# Designing an antibody Fv against a 4Fe-4S dicluster protein

The target was a 4Fe-4S dicluster domain-containing protein from Eubacteriales.

Target sequence: MANEMNVQEEKTVYYILDNCTRCGRCAQKCPLHALVPRQGHYRIDLRFCDGCGICYDICPIGAVARESACKQET

Starting Fv, numbered sequentially along each chain: VH: EVQLVESGGGLVQPGGSLRLSCAASGFTSDAYIDHWVRQAPGKGLEWVASIGGTSGSTSYADSVKGRFTISADTSKNTAYLQMNSLRAEDTAVYYCAREEIIYDSSGRRLLLYYWGQGTLVTVSS VL: DIQMTQSPSSLSASVGDRVTITCRASQSISSKYLAWYQQKPGKAPKLLIYSASNLASGVPSRFSGSRSGTDFTLTISSLQPEDFATYYCQQLGYSPSLTFGQGTKVELK

Computed backbone of the complex, before any changes:
């Protein structure tokens, strides 16, 4: 049985905290171009975001947070 | 009947500049990413640059960083590639492509790629 | 950075042959981010397969895509005269934002 559950059914929700300095590292590295610049800090456009977590891992000041979503098992 | 039309290609000397345009028409989605992809004569496809249609964020291949700038005018539904400090190895057909961000009923993103016909850039003395 | 390595670089085949092309990612990627393109001389590439295994609109069912680990495979079950072309895999996912394989040219034997 080569096919298992679709592992793409859930994603972690990421968002930007108020300590963001708008350095732009996350936007430059996001493969899906989901980081939208705002006056105070970036915002993640969830239409584009696939929950990959690259922005969370690369932020130098920890300004990207994640939420535990209620997961639906399939 | 969606369409992408590239323009601005031509013959230019090394060190020169060109600005390519990619005019989009017939698209209804506001969630998209525009790409420039080039192909040197007899060679494979090489990604050059991308710009998010909403975010305006950009990314570049290492081979063009610092020399090329991708931009967009969303009111004209047009993407641009400003190419400076051109070199012989930049000779290629330049395609623009649009990726629309779409989700299907299973939650999976359905990636739709539309391509223009290409515009030739020749860098030669 | 992610490298996409196609094999073979070229192949010769006859009409009716089963053709298999492999694209190996240098690290694990989601199938969602893998696409296959067909390109004929003088033409823009045409999307064949998206998300590793889904046929794009208008693509004949003789084309199929699959995955085993970091190897992605494009199969043409019975090669037709219009299938002589160059095929590219493409990834989206990690740095750089897009990477193409080097291409596989399918030629008439």
């Amino acid at each position: 049985m080569a096919n298992e559950m679709n592992v793409q059914e859930e994603k972690t929700v990421y968002y930007i905290l108020d300590n963001c300095t708008r350095c732009g590292r996350c936007a430059q590295k996001c493969p899906l171009h989901a980081l939208v610049p705002r006056q105070g800090h970036y915002r993640i456009d969830l239409r584009f975001c696939d929950g990959c977590g690259i922005c969370y891992d690369i932020c130098p000041i920890g300004a990207v947070a994640r939420e535990s979503a209620c997961k639906q098992e399939t | 009947e969606v369409q992408l039309v590239e323009s601005g290609g031509g013959l230019v000397q090394p060190g020169g500049s060109l600005r390519l345009s990619c005019a989009a028409s017939g698209f209804t989605s506001d969630a998209y990413i525009d790409h420039w992809v080039r192909q040197a004569p007899g060679k494979g496809l090489e990604w050059v640059a991308s710009i998010g249609g909403t975010s305006g964020s950009t990314s570049y291949a290492d081979s063009v960083k610092g020399r090329f700038t991708i931009s967009a005018d969303t009111s004209k539904n047009t993407a641009y590639l400003q190419m400076n400090s051109l070199r012989a190895e930049d000779t290629a057909v330049y395609y623009c492509a649009r990726e629309e961000i779409i989700y299907d009923s299973s939650g999976r993103r359905l990636l739709l790629y539309y391509w223009g016909q290409g515009t030739l850039v020749t860098v030669s003395s | 950075d992610i490298q996409m390595t196609q094999s073979p670089s070229s192949l010769s085949a006859s009409v009716g042959d089963r053709v298999t092309i492999t694209c190996r990612a240098s690290q694990s990627i989601s199938s969602k981010y893998l696409a296959w393109y067909q390109q004929k001389p003088g033409k823009a590439p045409k999307l064949l397969i998206y998300s590793a295994s889904n046929l794009a609109s208008g693509v004949p069912s003789r084309f199929s895509g699959s995955r085993s680990g970091t190897d992605f495979t494009l199969t043409i079950s019975s090669l037709q005269p219009e299938d002589f072309a160059t095929y590219y895999c493409q990834q989206l996912g990690y740095s750089p934002s897009l990477t193409f394989g080097q291409g596989t040219k399918v030629e008439l034997k």

All structures here are computed models, and all binding outcomes are predictions drawn from them, not measurements.

## The heavy-chain loops around the target's H33 and F48

The first variant combined VH S57N and VH I101K. VH S57, in CDR-H2, hydrogen-bonded to the target's H33 through both its backbone and its side chain, while VH I101, in CDR-H3, packed on the target's F48. The sequence containing these changes was predicted to bind far more loosely than the starting Fv, which remained the working design. No reliable pose emerged. Asparagine may have fitted poorly beside the histidine, or lysine may have put a charge where a nonpolar contact was needed; the pair could not be separated.

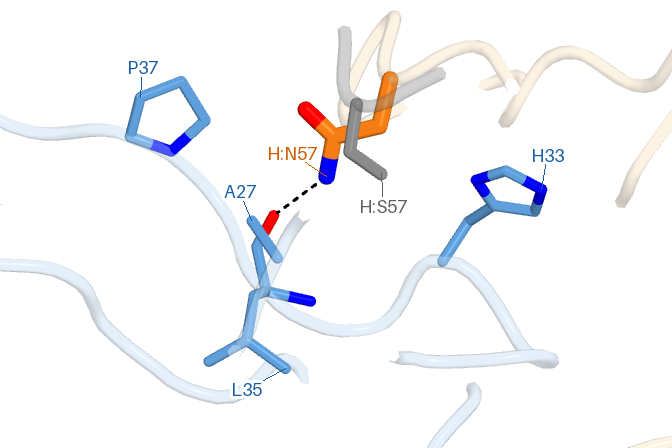
VH S57N near the target's A27, H33, L35 and P37, with the old side chain gray, the new one orange and target residues blue. Throughout, dashed lines are the polar contacts of just the one model drawn; the discussion ignores those that don't recur across predictions.

Next came VH A31G with VL S30N. VH A31, in CDR-H1, lay against the target's R47 and F48, and VL S30 had no stable contact. This binder was expected to bind far less avidly than the working design. It could not be placed with confidence. Glycine removes a methyl group and loosens the backbone, which could have weakened the packing, although the light-chain change may also have contributed.

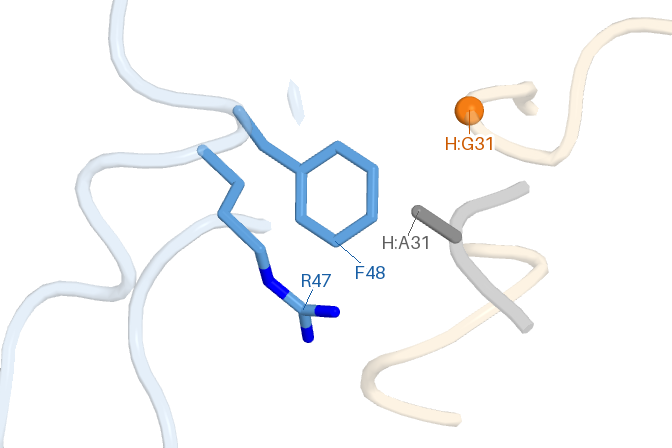
VH A31G beside the target's R47 and F48.

VH S50R and VH S55D both altered CDR-H2. VH S50 only grazed the target's H33, whereas VH S55 hydrogen-bonded to that histidine's backbone and packed on the target's V36. Applied together, the changes yielded a far looser predicted binder. With no dependable pose, the cause was uncertain. Arginine may have crowded the histidine, and aspartate, which normally cannot donate a hydrogen bond, may have been a poor substitute for serine.

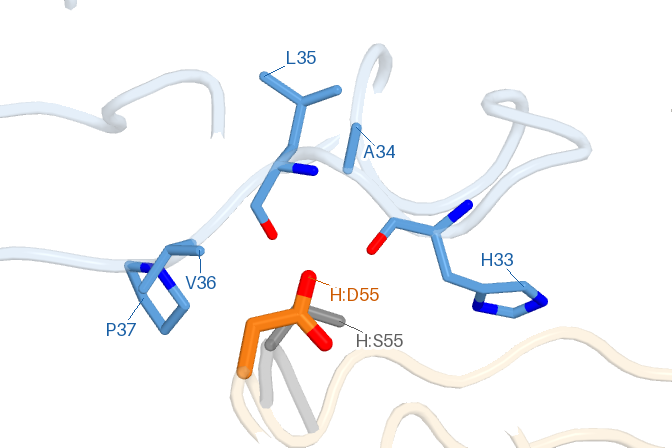
VH S55D, with the variant laid onto the earlier design's pose, near the target's H33, A34, L35, V36 and P37.

Another variant paired VH G52Y with VL Y94W. VH G52 sat at the margin of the target's H33, and VL Y94, in CDR-L3, packed on the target's helical I54. For this variant, predicted binding deteriorated sharply. Again the complex had no well-defined arrangement. Both changes added bulk, and a tyrosine ring in place of glycine could easily have clashed, but neither was tested alone.

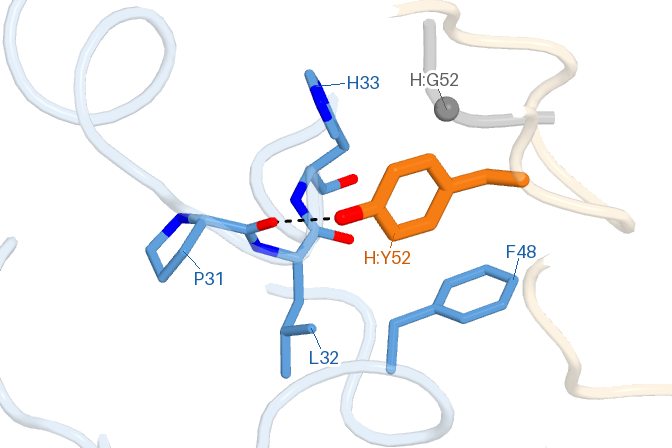
VH G52Y near the target's P31, L32, H33 and F48.

VH T54I was tried with VH S106V. VH T54, in CDR-H2, packed on the target's V36 and F48 and hydrogen-bonded to its R47; VH S106, in CDR-H3, made no lasting contact. The predicted consequence was strengthened binding, and this variant became the working design. VH I54 gave up the hydrogen bond but kept the packing, while VH V106 still had no steady partner. Isoleucine is branched like threonine but entirely nonpolar, so it plausibly suited the valine and phenylalanine better. An indirect contribution from VH S106V remained possible.

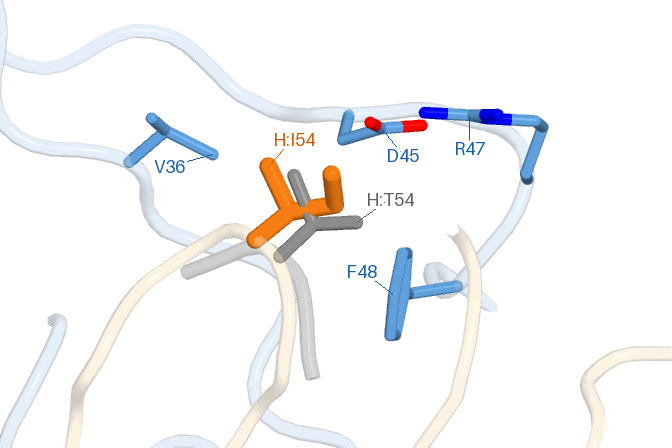
VH T54I among the target's V36, D45, R47 and F48.

VH S57I, on its own, replaced the serine that hydrogen-bonded to the target's H33. For binding, the change was predicted to be strongly detrimental. The isoleucine kept the backbone hydrogen bond and packed on the target's A27 and P37, but the side-chain bond was gone. VH S55 also lost its bond to the histidine's backbone, and VH A31 and VH I33 lost their packing on the target's R47 and F48, respectively. In this design, the new packing apparently did not make up for the wider disruption.

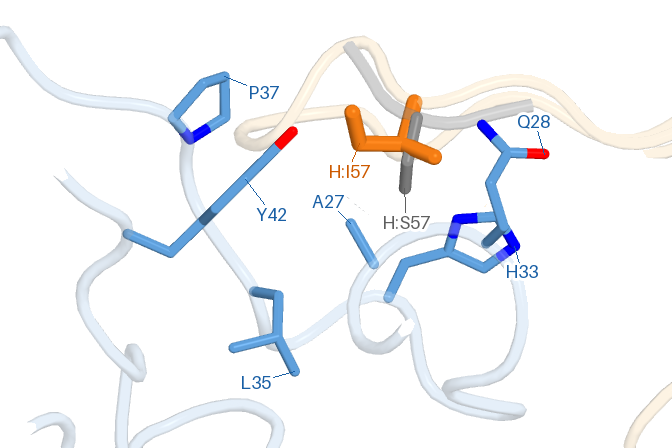
VH S57I near the target's A27, Q28, H33, L35, P37 and Y42.

VH S57T was a more conservative change to the same serine, preserving a hydroxyl beside the target's H33. The sequence containing it was predicted to bind far more loosely than the working design. No trustworthy pose was found. A hydroxyl alone was evidently insufficient; perhaps branching next to the backbone, which threonine shares with isoleucine, was awkward in this design.

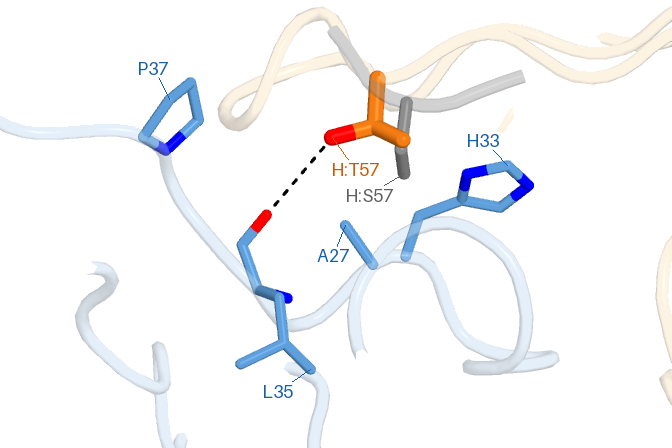
VH S57T near the target's A27, H33, L35 and P37.

VH A31D put an acid in place of the alanine that touched the target's R47 and F48. This binder was expected to bind far less avidly than the working design. Its placement on the target was unresolved. Although a nearby arginine might seem to invite aspartate, the position also faced a phenylalanine ring, where shielding a charge from water would probably be costly.

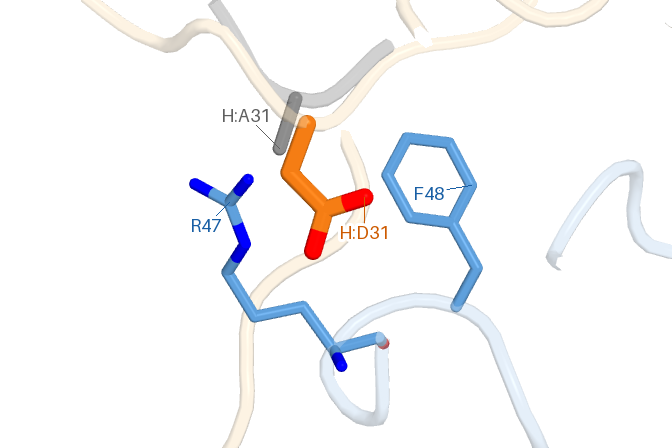
VH A31D, with the variant laid onto the earlier design's pose, beside the target's R47 and F48.

VH A31T changed that alanine again, together with VH I51T, at a CDR-H2 residue that scarcely reached the target's H33. The pair yielded a looser predicted binder. Both threonines kept their predecessors' contacts, but the pose shifted: VH S50 now packed on the target's H33, and VH I101 lost a contact it had been making with the target's R47. Either the extra bulk at VH 31 or the loss of nonpolar support at VH 51 could have caused the movement.

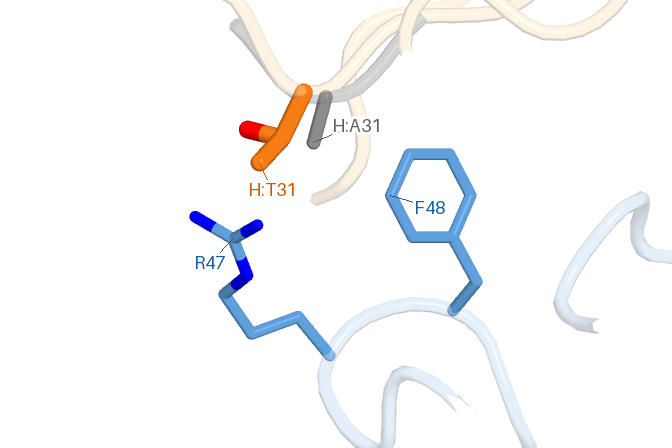
VH A31T beside the target's R47 and F48.

## The target's D50 and the loop from P31 to H33

VH E99L was combined with VL Y33R. VH E99, in CDR-H3, had no steady target contact, while VL Y33, in CDR-L1, hydrogen-bonded to the target's D50 and packed against it. For this variant, predicted binding improved, and both changes entered the working design. VL R33 formed a salt bridge with the aspartate, and VH L99 remained without a stable partner. VH R109 gained packing on the target's D50 and a hydrogen bond to the backbone of its R47, while VH I101 lost contact with that arginine. Charge pairing was an attractive explanation, though removing the glutamate might also have helped the binder approach an acidic site.

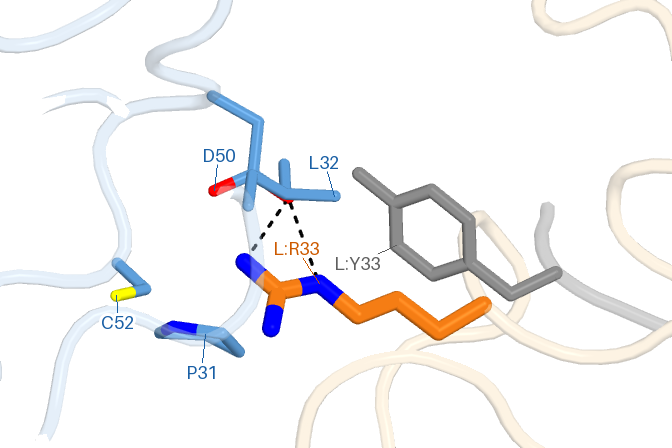
VL Y33R near the target's P31, L32, D50 and C52.

VH S57I was then tested in this updated design, where the serine still hydrogen-bonded to the target's H33. The predicted consequence was roughly preserved binding, and the serine was retained. As before, isoleucine kept the backbone bond, packed on the target's A27 and P37, and cost VH S55 its hydrogen bond. This time, however, VH A31 and VH I33 lost no packing. The updated interface may have been better anchored, so the effect of this change seemed to depend on its surroundings.

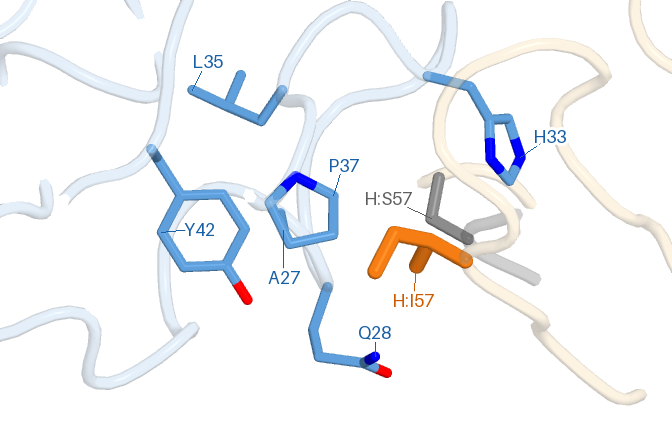
VH S57I in the updated design, near the target's A27, Q28, H33, L35, P37 and Y42.

VL G93K lengthened a CDR-L3 residue that only brushed the target's P31. For binding, it was predicted to be about neutral, and it was not kept. The lysine made equally little contact, although VH I101 regained its packing on the target's R47. The added side chain probably found neither an obstacle nor a useful partner.

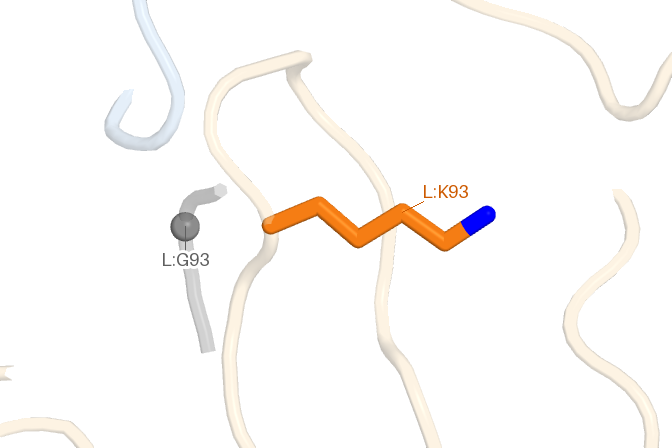
VL G93K, with the old binder laid onto the new pose and no target residue close enough to be drawn.

VH R109M changed the CDR-H3 arginine that hydrogen-bonded to the backbone of the target's R47 and F48 and packed on its D50. The sequence containing this single change was predicted to bind more tightly and became the working design. Methionine lost the hydrogen bonds, stayed against the target's D50 and packed on its L32, which VH L111 now also contacted. A flexible nonpolar chain around the leucine was apparently worth more than the arginine's polar contacts, which had to compete with water.

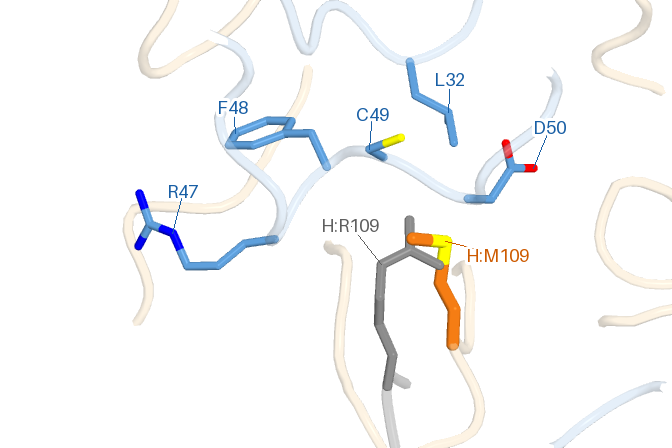
VH R109M among the target's L32, R47, F48, C49 and D50.

## The surface around the target's V36 and the edges of the site

VH I54D and VH I101W replaced isoleucines that both packed on the target's F48, the former also touching its V36. This binder was expected to bind far less avidly than the working design. It had no convincing pose. Aspartate would have brought charge to a nonpolar patch, and tryptophan may have been too large; either could have accounted for the loss.

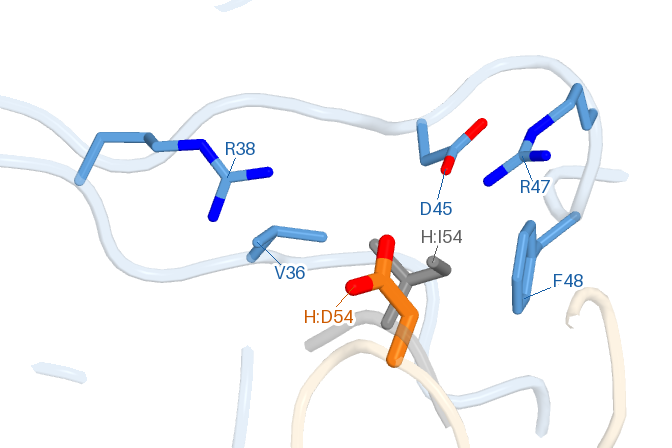
VH I54D near the target's V36, R38, D45, R47 and F48.

VH S50F enlarged the serine that lay just within reach of the target's H33. Applied to the working design, it yielded a far looser predicted binder. The ring did pack on the histidine, and VL Y94 gained contact with the target's K29. However, VH S55 and VH S57 lost their backbone-mediated hydrogen bonds with the histidine, and VH I54 left the target's V36. The ring seemed to wedge CDR-H2 away from the target, consistent with the earlier result for the variant containing VH S50R.

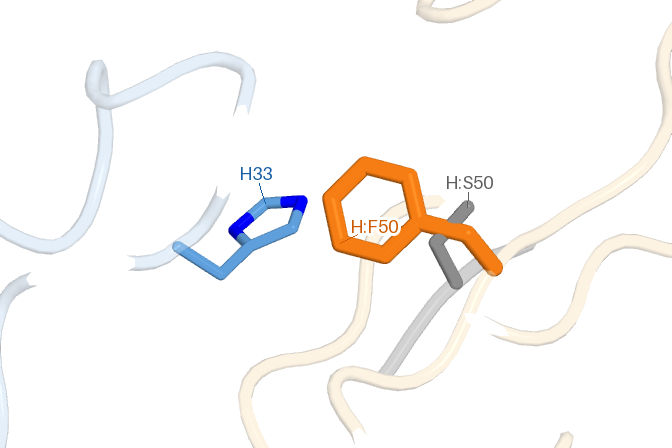
VH S50F beside the target's H33.

VL Y94E replaced the tyrosine resting on the target's I54. For this variant, predicted binding persisted essentially unchanged, and the tyrosine stayed. Glutamate made only glancing contact with the target's K29, P31 and I54, suggesting that the aromatic packing had contributed little.

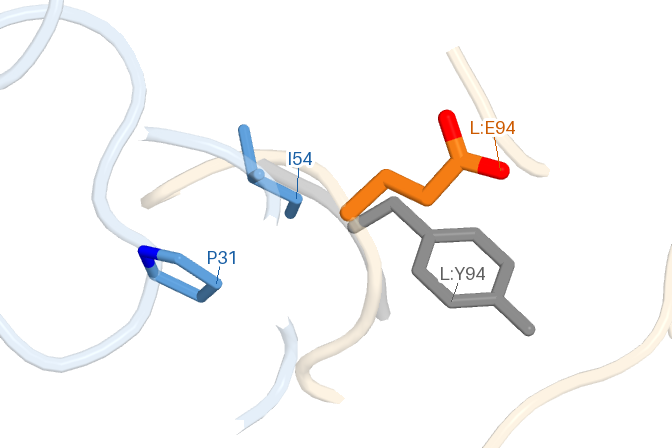
VL Y94E near the target's P31 and I54.

VH S55M came with VH R108L. VH S55 hydrogen-bonded to the backbone of the target's H33 and packed on its V36, while VH R108, in CDR-H3, barely reached the target's Q8. The predicted consequence was greatly weakened binding. Methionine exchanged the serine's contacts for packing on the target's P37, and leucine packed on the target's E9. VH I54 and VH M109 also lost contact with the target's F48 and L32, respectively. Peripheral contacts had apparently replaced central ones, though neither change could be blamed alone.

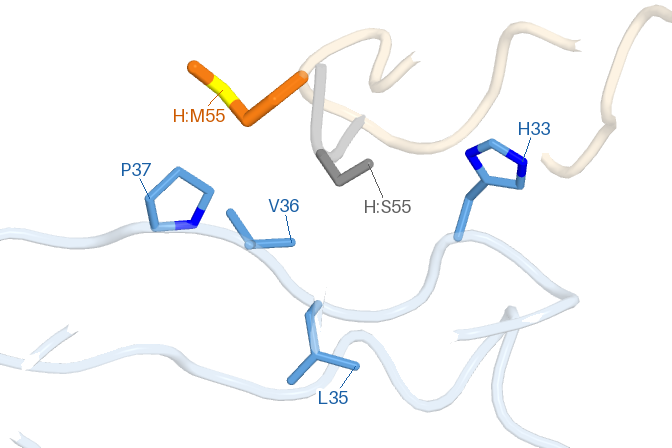
VH S55M near the target's H33, L35, V36 and P37.

VH T58V altered a CDR-H2 residue with only a faint contact to the target's H33. For binding, it was predicted to be about neutral, and the working design was left as it was. The similarly shaped valine remained just as marginal, so the hydroxyl probably mattered little.

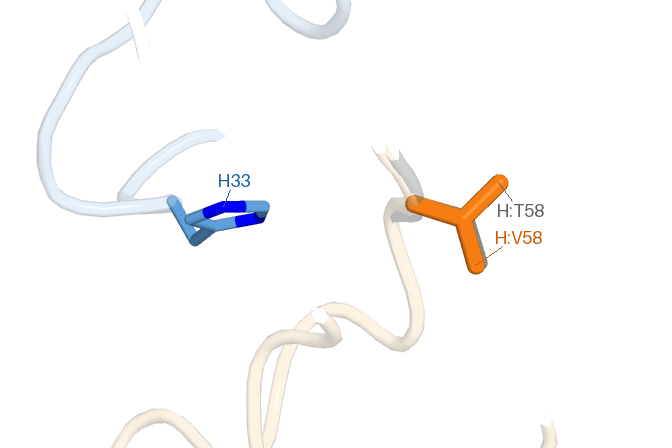
VH T58V near the target's H33.

## The resulting interface

The best design carried VH T54I, VH E99L, VH S106V, VH R109M and VL Y33R. It was predicted to bind far better than the starting Fv, with moderate confidence in the modelled interface.

Final sequence: VH: EVQLVESGGGLVQPGGSLRLSCAASGFTSDAYIDHWVRQAPGKGLEWVASIGGISGSTSYADSVKGRFTISADTSKNTAYLQMNSLRAEDTAVYYCARLEIIYDSVGRMLLLYYWGQGTLVTVSS VL: DIQMTQSPSSLSASVGDRVTITCRASQSISSKRLAWYQQKPGKAPKLLIYSASNLASGVPSRFSGSRSGTDFTLTISSLQPEDFATYYCQQLGYSPSLTFGQGTKVELK

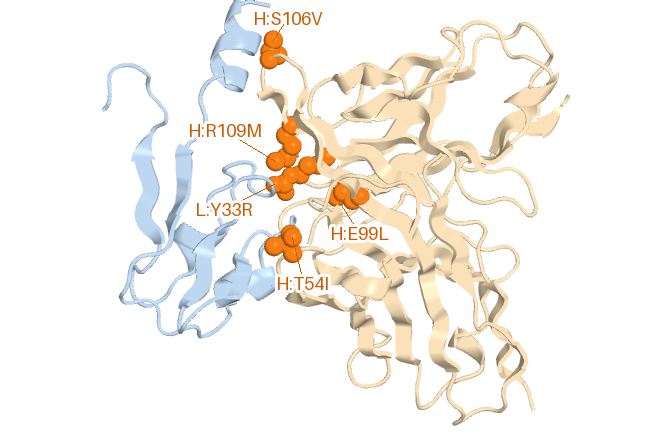
The whole final complex, with the target pale blue, the binder pale orange and side chains that differ from the start as orange spheres.

The predictions favored nonpolar cover for the target's L32, V36 and F48. Isoleucine at VH 54 and methionine at VH 109 suited this role, with the clearest evidence for methionine, alongside VH I33, VH I101, VH L111 and VL L92. Oppositely charged partners completed the site: VL R33 met the target's D50, and VH D30 met its R47, whose backbone hydrogen-bonded to VH Y103. The latter two binder residues were never varied.

Around the target's H33, the predictions favored small side chains, with serine at VH 50, glycine at VH 52 and hydrogen-bonding serines at VH 55 and VH 57, although VH 57 tolerated isoleucine in one setting. Alanine was preferred at VH 31, while VH 58, VL 93 and VL 94 each accepted a change without gain. The features to avoid, judging partly from paired changes, were charge against the target's V36 and F48, bulk crowding its H33, and new peripheral contacts made at the expense of central ones.